Shaping a minibinder against a Prochlorococcus acetyltransferase

The surface we are looking at belongs to a GNAT family acetyltransferase from Prochlorococcus marinus. It takes in part of a beta sheet, the adjoining loops and a neighboring helix, with charged side chains scattered among nonpolar ones. Our binder is a small protein of 78 residues.

Here is the target: MALKNSDFYLTLIRKTPENLVGFVRVTSDKGLNANLWDLVAEPGDQQEKYMSIVVFKAIEIIRRELPGCSISVAAPLISLDSLKANGFLFDPNGIKTMGFKL

And here is the starting design: PPRSALDRRARAKLAAAGISDRIYDRALAAARRLAEEAGDPDRVLFFLIPFYPGRSIVFTVDEDLNFSFDPEAEVDFN

Predicted complex (target, then binder):
């Protein structure tokens, strides 16, 4: 099931007014690689802030609970600045993600 | 009921993962209680849907990324 296919989910809830304003899903093989998926944040002037908070906490949890895992992300374009601010490197070894044509 | 398109999408992904709206709403209620205990109505709520099936880890964060609760201070809903 998805908990066995995903290690955890994070939701960021703004209190006033109460809304879900950020989300990320993390998967791993538990020992080598952890990946961030479905990274989104509420559109608007706070989007980069919410994105950065969600990413920061996801990294903290991965480093604590999955210490042997390297961390990668399938990055939406809107998230690039927030990811860089959290220490992600764009294309660090020339490794590319490729999609299989349907 | 979800309040936004983002909330609806997140709940749909959680439901597909077997985390029903009922389980999610219990975790959210616990996060609200923790935020109320912290006494800061403007704090951003933050919670974890579990590493370990049947648990949620809940804490709050302010705008300066100060967490109100130790990440090891957790609420187990199952």
């Amino acid at each position: 099931m998805a908990l066995k296919n995903s290690d955890f989910y994070l939701t960021l809830i703004r209190k006033t007014p109460e809304n879900l304003v950020g989300f990320v899903r993390v998967t791993s093989d538990k020992g080598l690689n952890a990946n961030l998926w479905d990274l989104v944040a509420e559109p608007g002037d706070q989007q980069e802030k919410y994105m950065s908070i969600v990413v920061f906490k996801a990294i903290e949890i991965i480093r604590r609970e999955l210490p042997g895992c390297s961390i990668s992300v399938a990055a939406p374009l809107i998230s690039l600045d927030s990811l860089k601010a959290n220490g992600f490197l764009f294309d660090p070894n020339g490794i590319k993600t490729m999609g299989f044509k349907l | 009921p979800p309040r936004s398109a983002l909330d609806r999408r997140a709940r749909a992904k959680l439901a597909a993962a077997g985390i029903s709206d009922r389980i999610y709403d219990r975790a959210l209620a616990a996060a609200r209680r923790l935020a109320e205990e912290a006494g800061d109505p403007d704090r951003v709520l933050f919670f974890l849907i579990p590493f370990y099936p049947g648990r949620s880890i809940v804490f709050t964060v302010d705008e300066d990324l100060n967490f109100s609760f130790d990440p090891e201070a957790e609420v187990d809903f199952n």

Every structure is computed, and every verdict on binding is a prediction drawn from a modeled interface, with nothing measured. At each step we edit the working design, the best one so far, and compare the result with it.

Step 1. We begin with A17G, in the binder's first helix. The starting design has no reliable placement on the target, so we cannot say what the alanine touches. The glycine version is predicted to bind better and becomes the working design. G17 only grazes target K4 and Y9, and such faint contacts do not explain the gain.

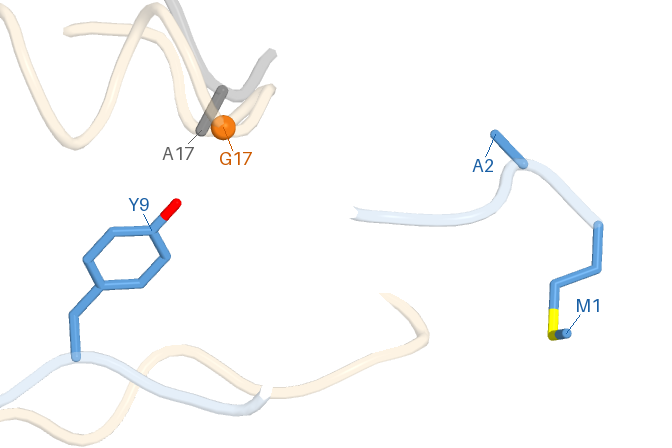
A17G beside target M1, A2 and Y9, with the old side chain in gray, the new one in orange and target residues in blue. The close-ups each come from a single predicted structure, whose polar contacts are dashed; the text counts only contacts that most of the models share.

Step 2. Next is L65H, in the binder's third strand, where the leucine rests against I53 of the target helix. This edit is strongly disfavored by the calculation, and we keep the leucine. The variant has no convincing docked position. A likely reason is that histidine brings polar ring nitrogens up against a purely hydrocarbon side chain, which offers them no hydrogen bond.

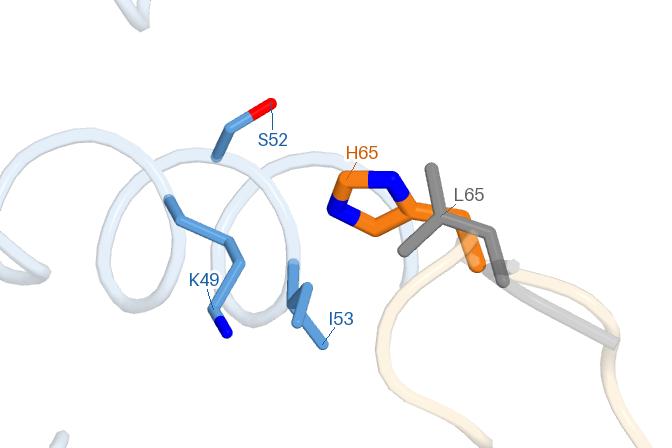
L65H with target K49, S52 and I53.

Step 3. Now take L45P/Y52R. Binder L45, in the loop before the first strand, lies against target R14, while Y52, in that strand, has no consistent partner. The pair is predicted to bind far better, and both edits are carried forward. The binder shifts on the target. P45 makes a main-chain hydrogen bond with target K15, and R52 leans on F8 and forms a salt bridge with E65. Elsewhere, binder Y24 picks up target L20, and binder F46 picks up R14 and K49. Proline may stiffen the approach to the strand while arginine secures its far end, but we cannot divide the credit.

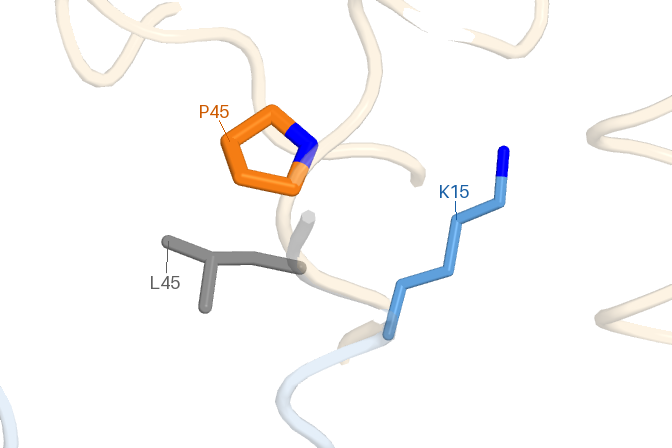
L45P near target K15, with the old binder laid onto the new pose.

Step 4. Consider V44A/F46K/R52E/F67R. On the binder, loop residue V44 brushes target K15, and F46 in the first strand nestles among L12, R14, K49 and Y50. R52 has its contacts with F8 and E65, and F67 in the third strand covers I53, F56 and K57. The variant comes out far behind in the prediction and is dropped. No dependable pose remains. Charge repulsion is a plausible cause, since the edits would put lysine near target R14 and K49, glutamate near E65 and arginine near K57. Two aromatic rings also disappear, and no single edit can be blamed.

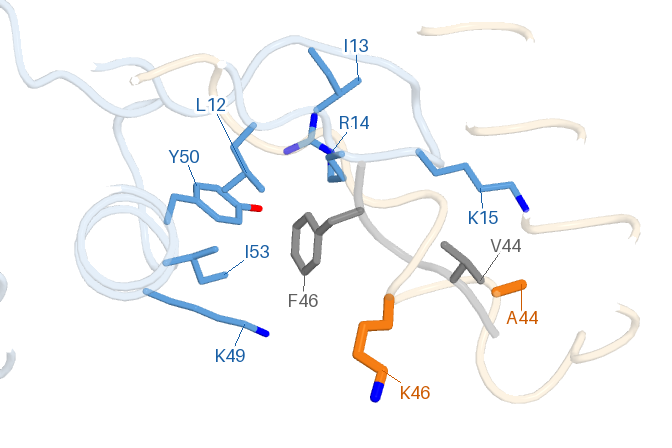
F46K and V44A laid onto the earlier pose, with target L12, I13, R14, K15, K49, Y50 and I53.

Step 5. In L28Y/F46V, we change a leucine in the binder's second helix that touches target I13 and E18, along with the phenylalanine that sits among L12, R14, K49 and Y50. The result is predicted to bind much worse, so neither edit stays. Again the binder cannot be placed with confidence. Valine may be too short to fill the space left by the ring, or tyrosine too bulky beside I13. Both replacements of F46 have fared badly, though each came with other edits.

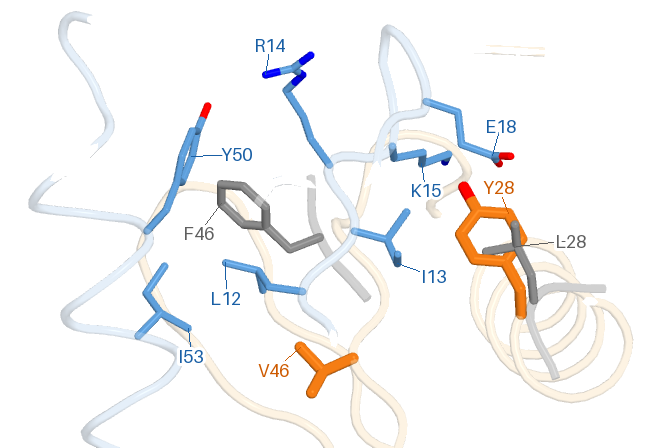
F46V and L28Y laid onto the earlier pose, with target L12, I13, R14, K15, E18, Y50 and I53.

Step 6. Y24A trims a tyrosine in the binder's second helix that lies over target T11 and L20. The edit is predicted to be strongly deleterious, and the tyrosine is retained. The model no longer settles on a pose. Because this edit stands alone, we can tie the loss to position 24. Alanine probably leaves a gap where a large ring covered the target's sheet.

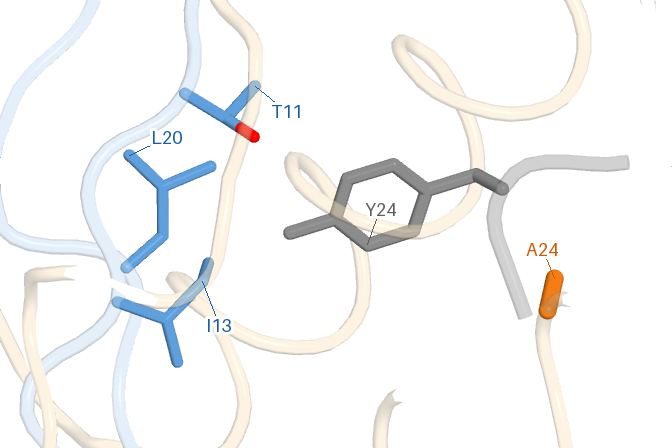
Y24A laid onto the earlier pose, with target T11, I13 and L20.

Step 7. Further along that helix comes R32H, at an arginine that forms a salt bridge with target E18. The edit is predicted to be neutral, and the working design keeps R32. Histidine hydrogen-bonds to E18 and rests against K15, while binder I49 gains contact with target I13. These contacts seem to make up for the salt bridge, so a full positive charge may be optional here.

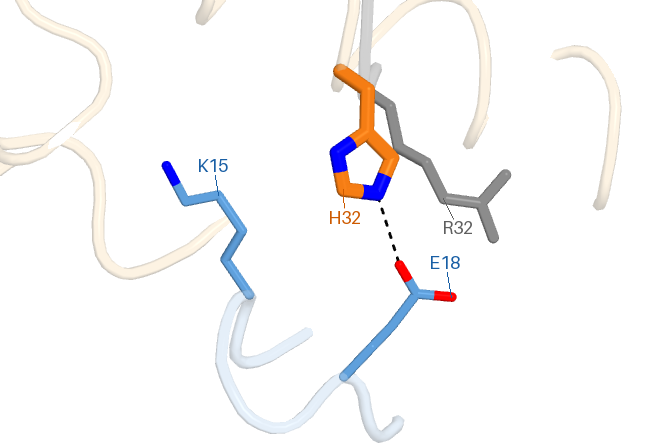
R32H with target K15 and E18.

Step 8. We turn to I19E/R52A. Binder I19, in the loop between the helices, has no lasting contact with the target, whereas R52 touches F8 and pairs with E65. The calculation heavily disfavors the combination, and we set it aside. It yields no trustworthy pose. Alanine cannot make the salt bridge, which may account for the loss, but a glutamate at 19 could also disturb the binder's own packing.

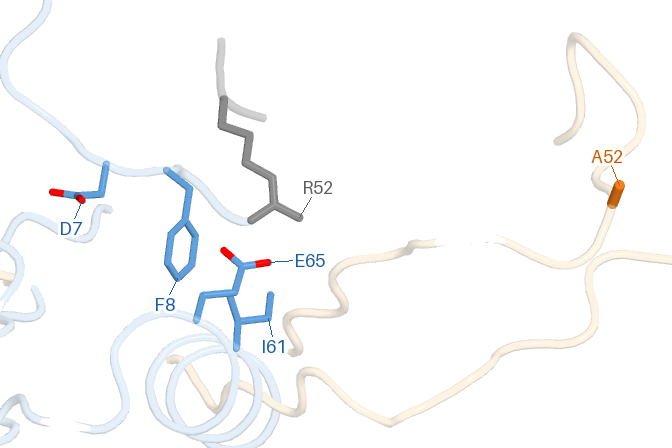
R52A laid onto the earlier pose, with target D7, F8, I61 and E65.

Step 9. P50L falls within the binder's first strand, where the proline touches target L10. Leucine comes out ahead in the prediction and joins the working design. It keeps L10 and also reaches F8 and I61, a nonpolar cluster where the target's strand meets its helix. Fuller burial of that cluster is the likely benefit, and leucine generally suits a strand better than proline does. The gain comes even though binder R52 loses F8 and the backbone hydrogen bond from binder I49 to target T11 drops out of this model.

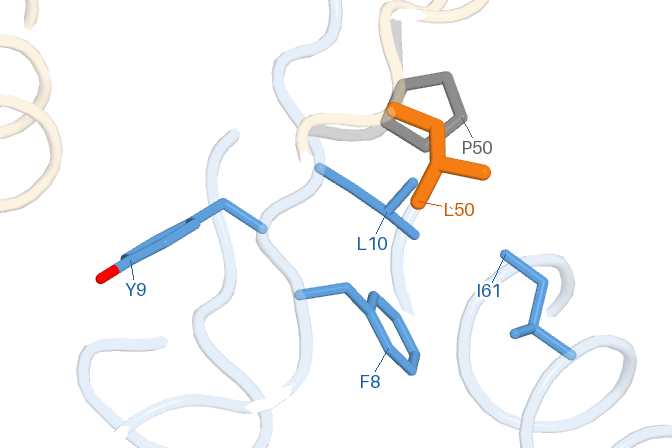
P50L with target F8, Y9, L10 and I61.

Step 10. Now we have L6E/L14F/P45A/F51N. In the binder's first helix, L6 sits among target L20, V21, V40, A41 and E42, and L14 touches Y9 and F23. P45 has its main-chain bond to K15, and F51, in the first strand, bonds to the backbone of Y9 while covering Y9 and T11. This set is predicted to bind far worse and is not kept.

E6 gives up the leucine's whole pocket and merely skims target N19. F14 keeps F23 but trades Y9 for T11 and L20. A45 and N51 preserve their backbone bonds, although N51 loses T11. Binder V44 settles against K15, but A10 and K13 both lose F23, and K13 also loses D38. My suspicion falls on placing a charge at a largely nonpolar pocket near target E42, which may loosen the helix, but that edit is never tested alone.

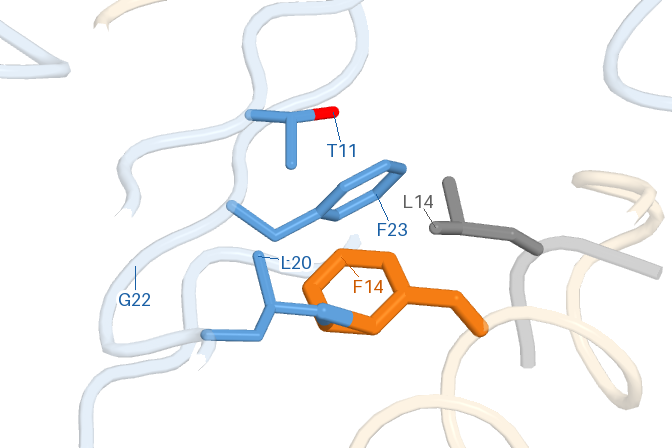
L14F with target T11, L20, G22 and F23, the old binder laid onto the new pose.

Step 11. The edits here are S4T/G17A/V44I/S56A. Binder S4, near the amino terminus, grazes target N19, and G17 grazes Y9. The loop residue V44 makes a backbone hydrogen bond to K15, and S56, in the second strand, has no regular partner. The set is favored by the calculation, and all of it goes into the working design.

The restored A17 now rests on Y9, and binder I49 gains target I13. T4 still only grazes N19, I44 just brushes K15, and A56 stays out of contact. Alanine may help by steadying the helix and meeting the tyrosine ring. Yet glycine was preferred in step 1, so either the context has changed or the other edits supply the gain.

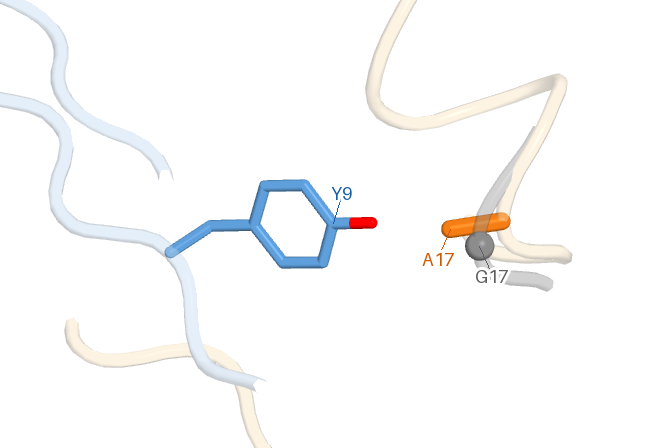
G17A with target Y9.

Step 12. With Y24F/L48I, we alter the binder tyrosine over target T11 and L20 and a first-strand leucine that touches L12 and K57. The prediction is about level, so the working design stands. F24 keeps both partners and adds I13, and I48 keeps those of the leucine. Binder D7 gains a hydrogen bond to the backbone of target L20, while I49 shows its bond to T11 but loses I13. Taken with step 6, this suggests that the ring at 24 matters more than its hydroxyl.

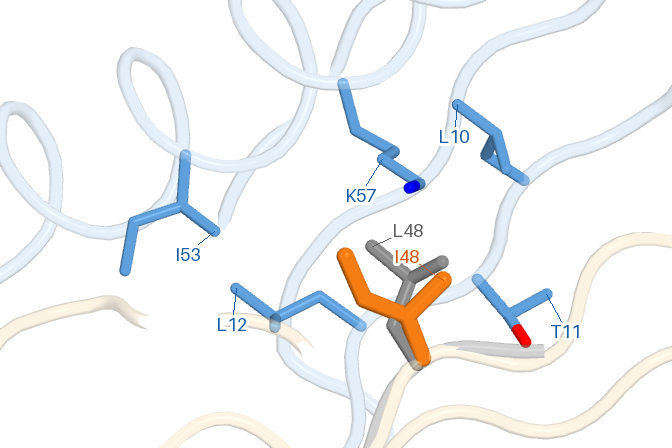
L48I with target L10, T11, L12, I53 and K57.

Step 13. F59L changes a residue in the binder's second strand that lies against target K57. It is predicted to bind about as well, and we stay with phenylalanine. The leucine hardly reaches K57, while binder L48 gains target L10. Either that compensates, or the contact at 59 contributes little.

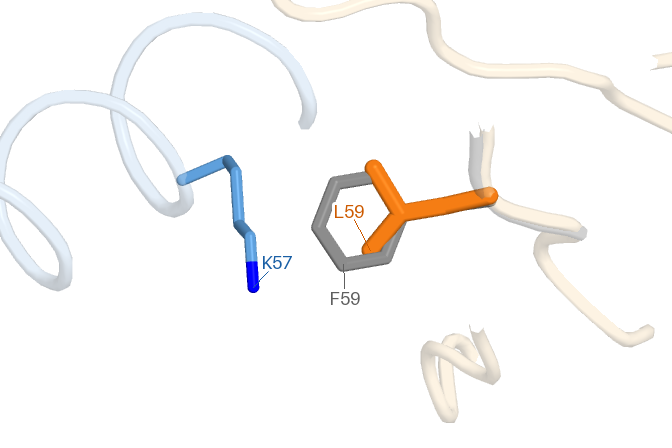
F59L with target K57.

Step 14. We return to the first helix with A17V, where the alanine rests on target Y9. The calculation shows no clear preference, and alanine remains. Valine also rests on Y9, but binder I19 loses its contact with that ring. The extra bulk appears simply to exchange one contact for another.

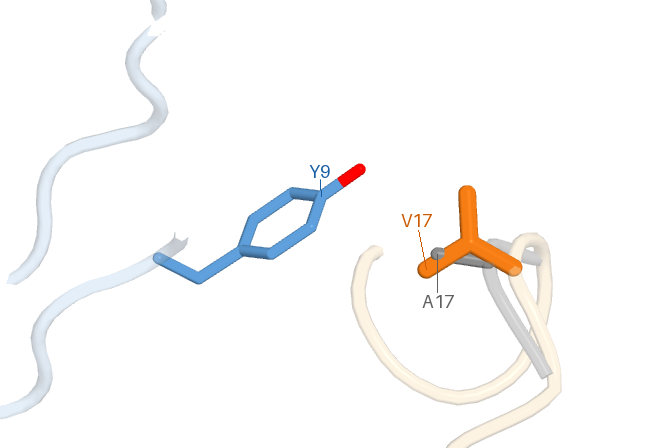
A17V with target Y9.

Step 15. In A10V/F47L, the binder's first-helix alanine touches target L20 and F23, and its first-strand phenylalanine bonds to the backbone of I13 while covering I13 and K15. The pair is predicted to be neutral and is not adopted. Both new residues keep those contacts, and binder I44 gains a backbone hydrogen bond to K15. These sites seem to accept modest changes in size among nonpolar side chains.

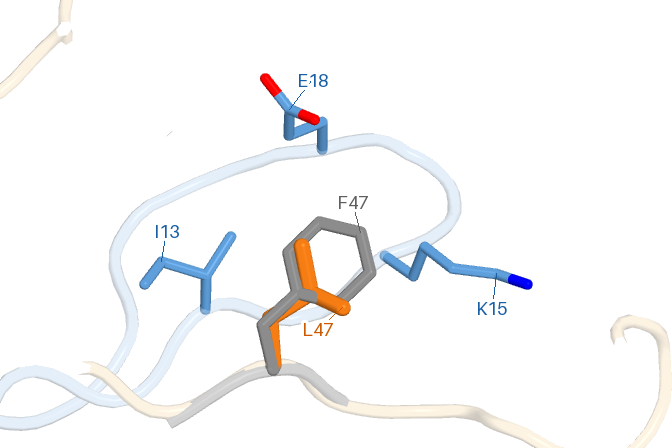
F47L with target I13, K15 and E18.

Step 16. Take P41A/F59Y. Binder P41, in a loop, makes a backbone hydrogen bond to target K15, and F59 lies against K57. The variant comes out even in the prediction, leaving the working design unchanged. A41 makes the same bond and Y59 keeps K57. That seems reasonable, since a backbone bond need not depend on the side chain, and tyrosine preserves the ring.

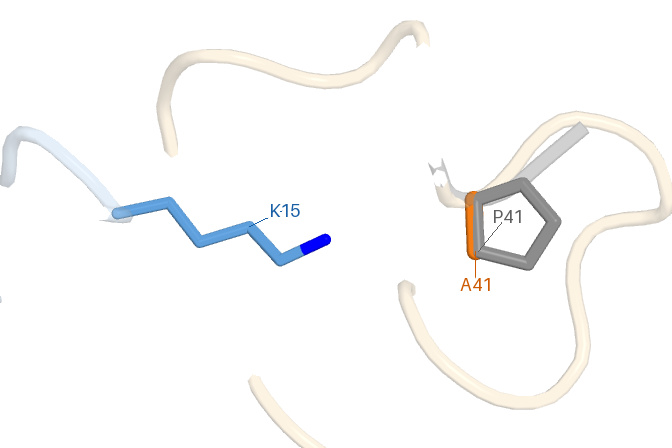
P41A with target K15.

The best design overall is the one from step 11, which differs from the start by S4T/V44I/L45P/P50L/Y52R/S56A. It is predicted to bind far better than the starting design, and its modeled interface is a confident one.

Here is its sequence: PPRTALDRRARAKLAAAGISDRIYDRALAAARRLAEEAGDPDRIPFFLILFRPGRAIVFTVDEDLNFSFDPEAEVDFN

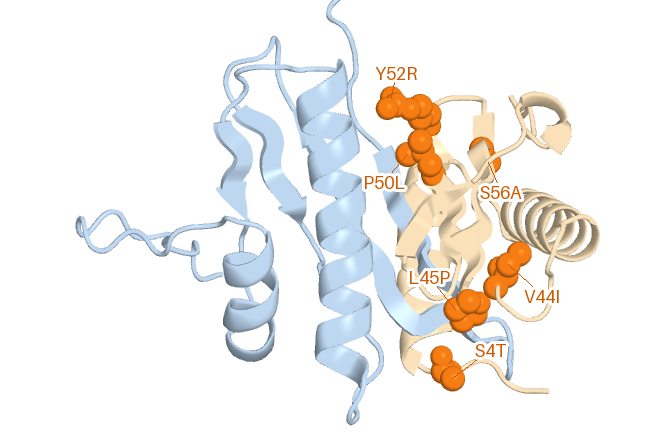
The whole final complex, with the target in pale blue, the binder in pale orange and side chains that differ from the start as orange spheres.

So what does this target want? The predictions favor a binder strand that pairs with the edge of its sheet. In the final model, binder P45, F47, I49 and F51 make main-chain hydrogen bonds with target K15, I13, T11 and Y9, respectively. Between them, bulky nonpolar side chains point toward the target helix: F46 into the pocket by L12 and Y50, L48 toward L12 and K57, and L50 onto F8, L10 and I61. Binder L65 and F67 extend that cover over target I53, F56 and K57.

On the other side, the predictions favor an aromatic ring at binder position 24, over target T11 and L20, and are consistent with keeping the leucines at 6, 14 and 28. Around the rim, binder R52, R32 and K13 pair with target E65, E18 and D38, although histidine serves about as well at 32. Conservative swaps at binder positions 10, 17, 41, 47, 48 and 59 make little predicted difference.

The clearest things to avoid, from edits tested alone, are histidine at binder position 65, alanine at 24 and proline at 50. With less certainty, because those edits came in groups, the predictions also argue against shrinking F46, putting charges at 6, 46 or 67, and removing or reversing the positive charge that faces target E65.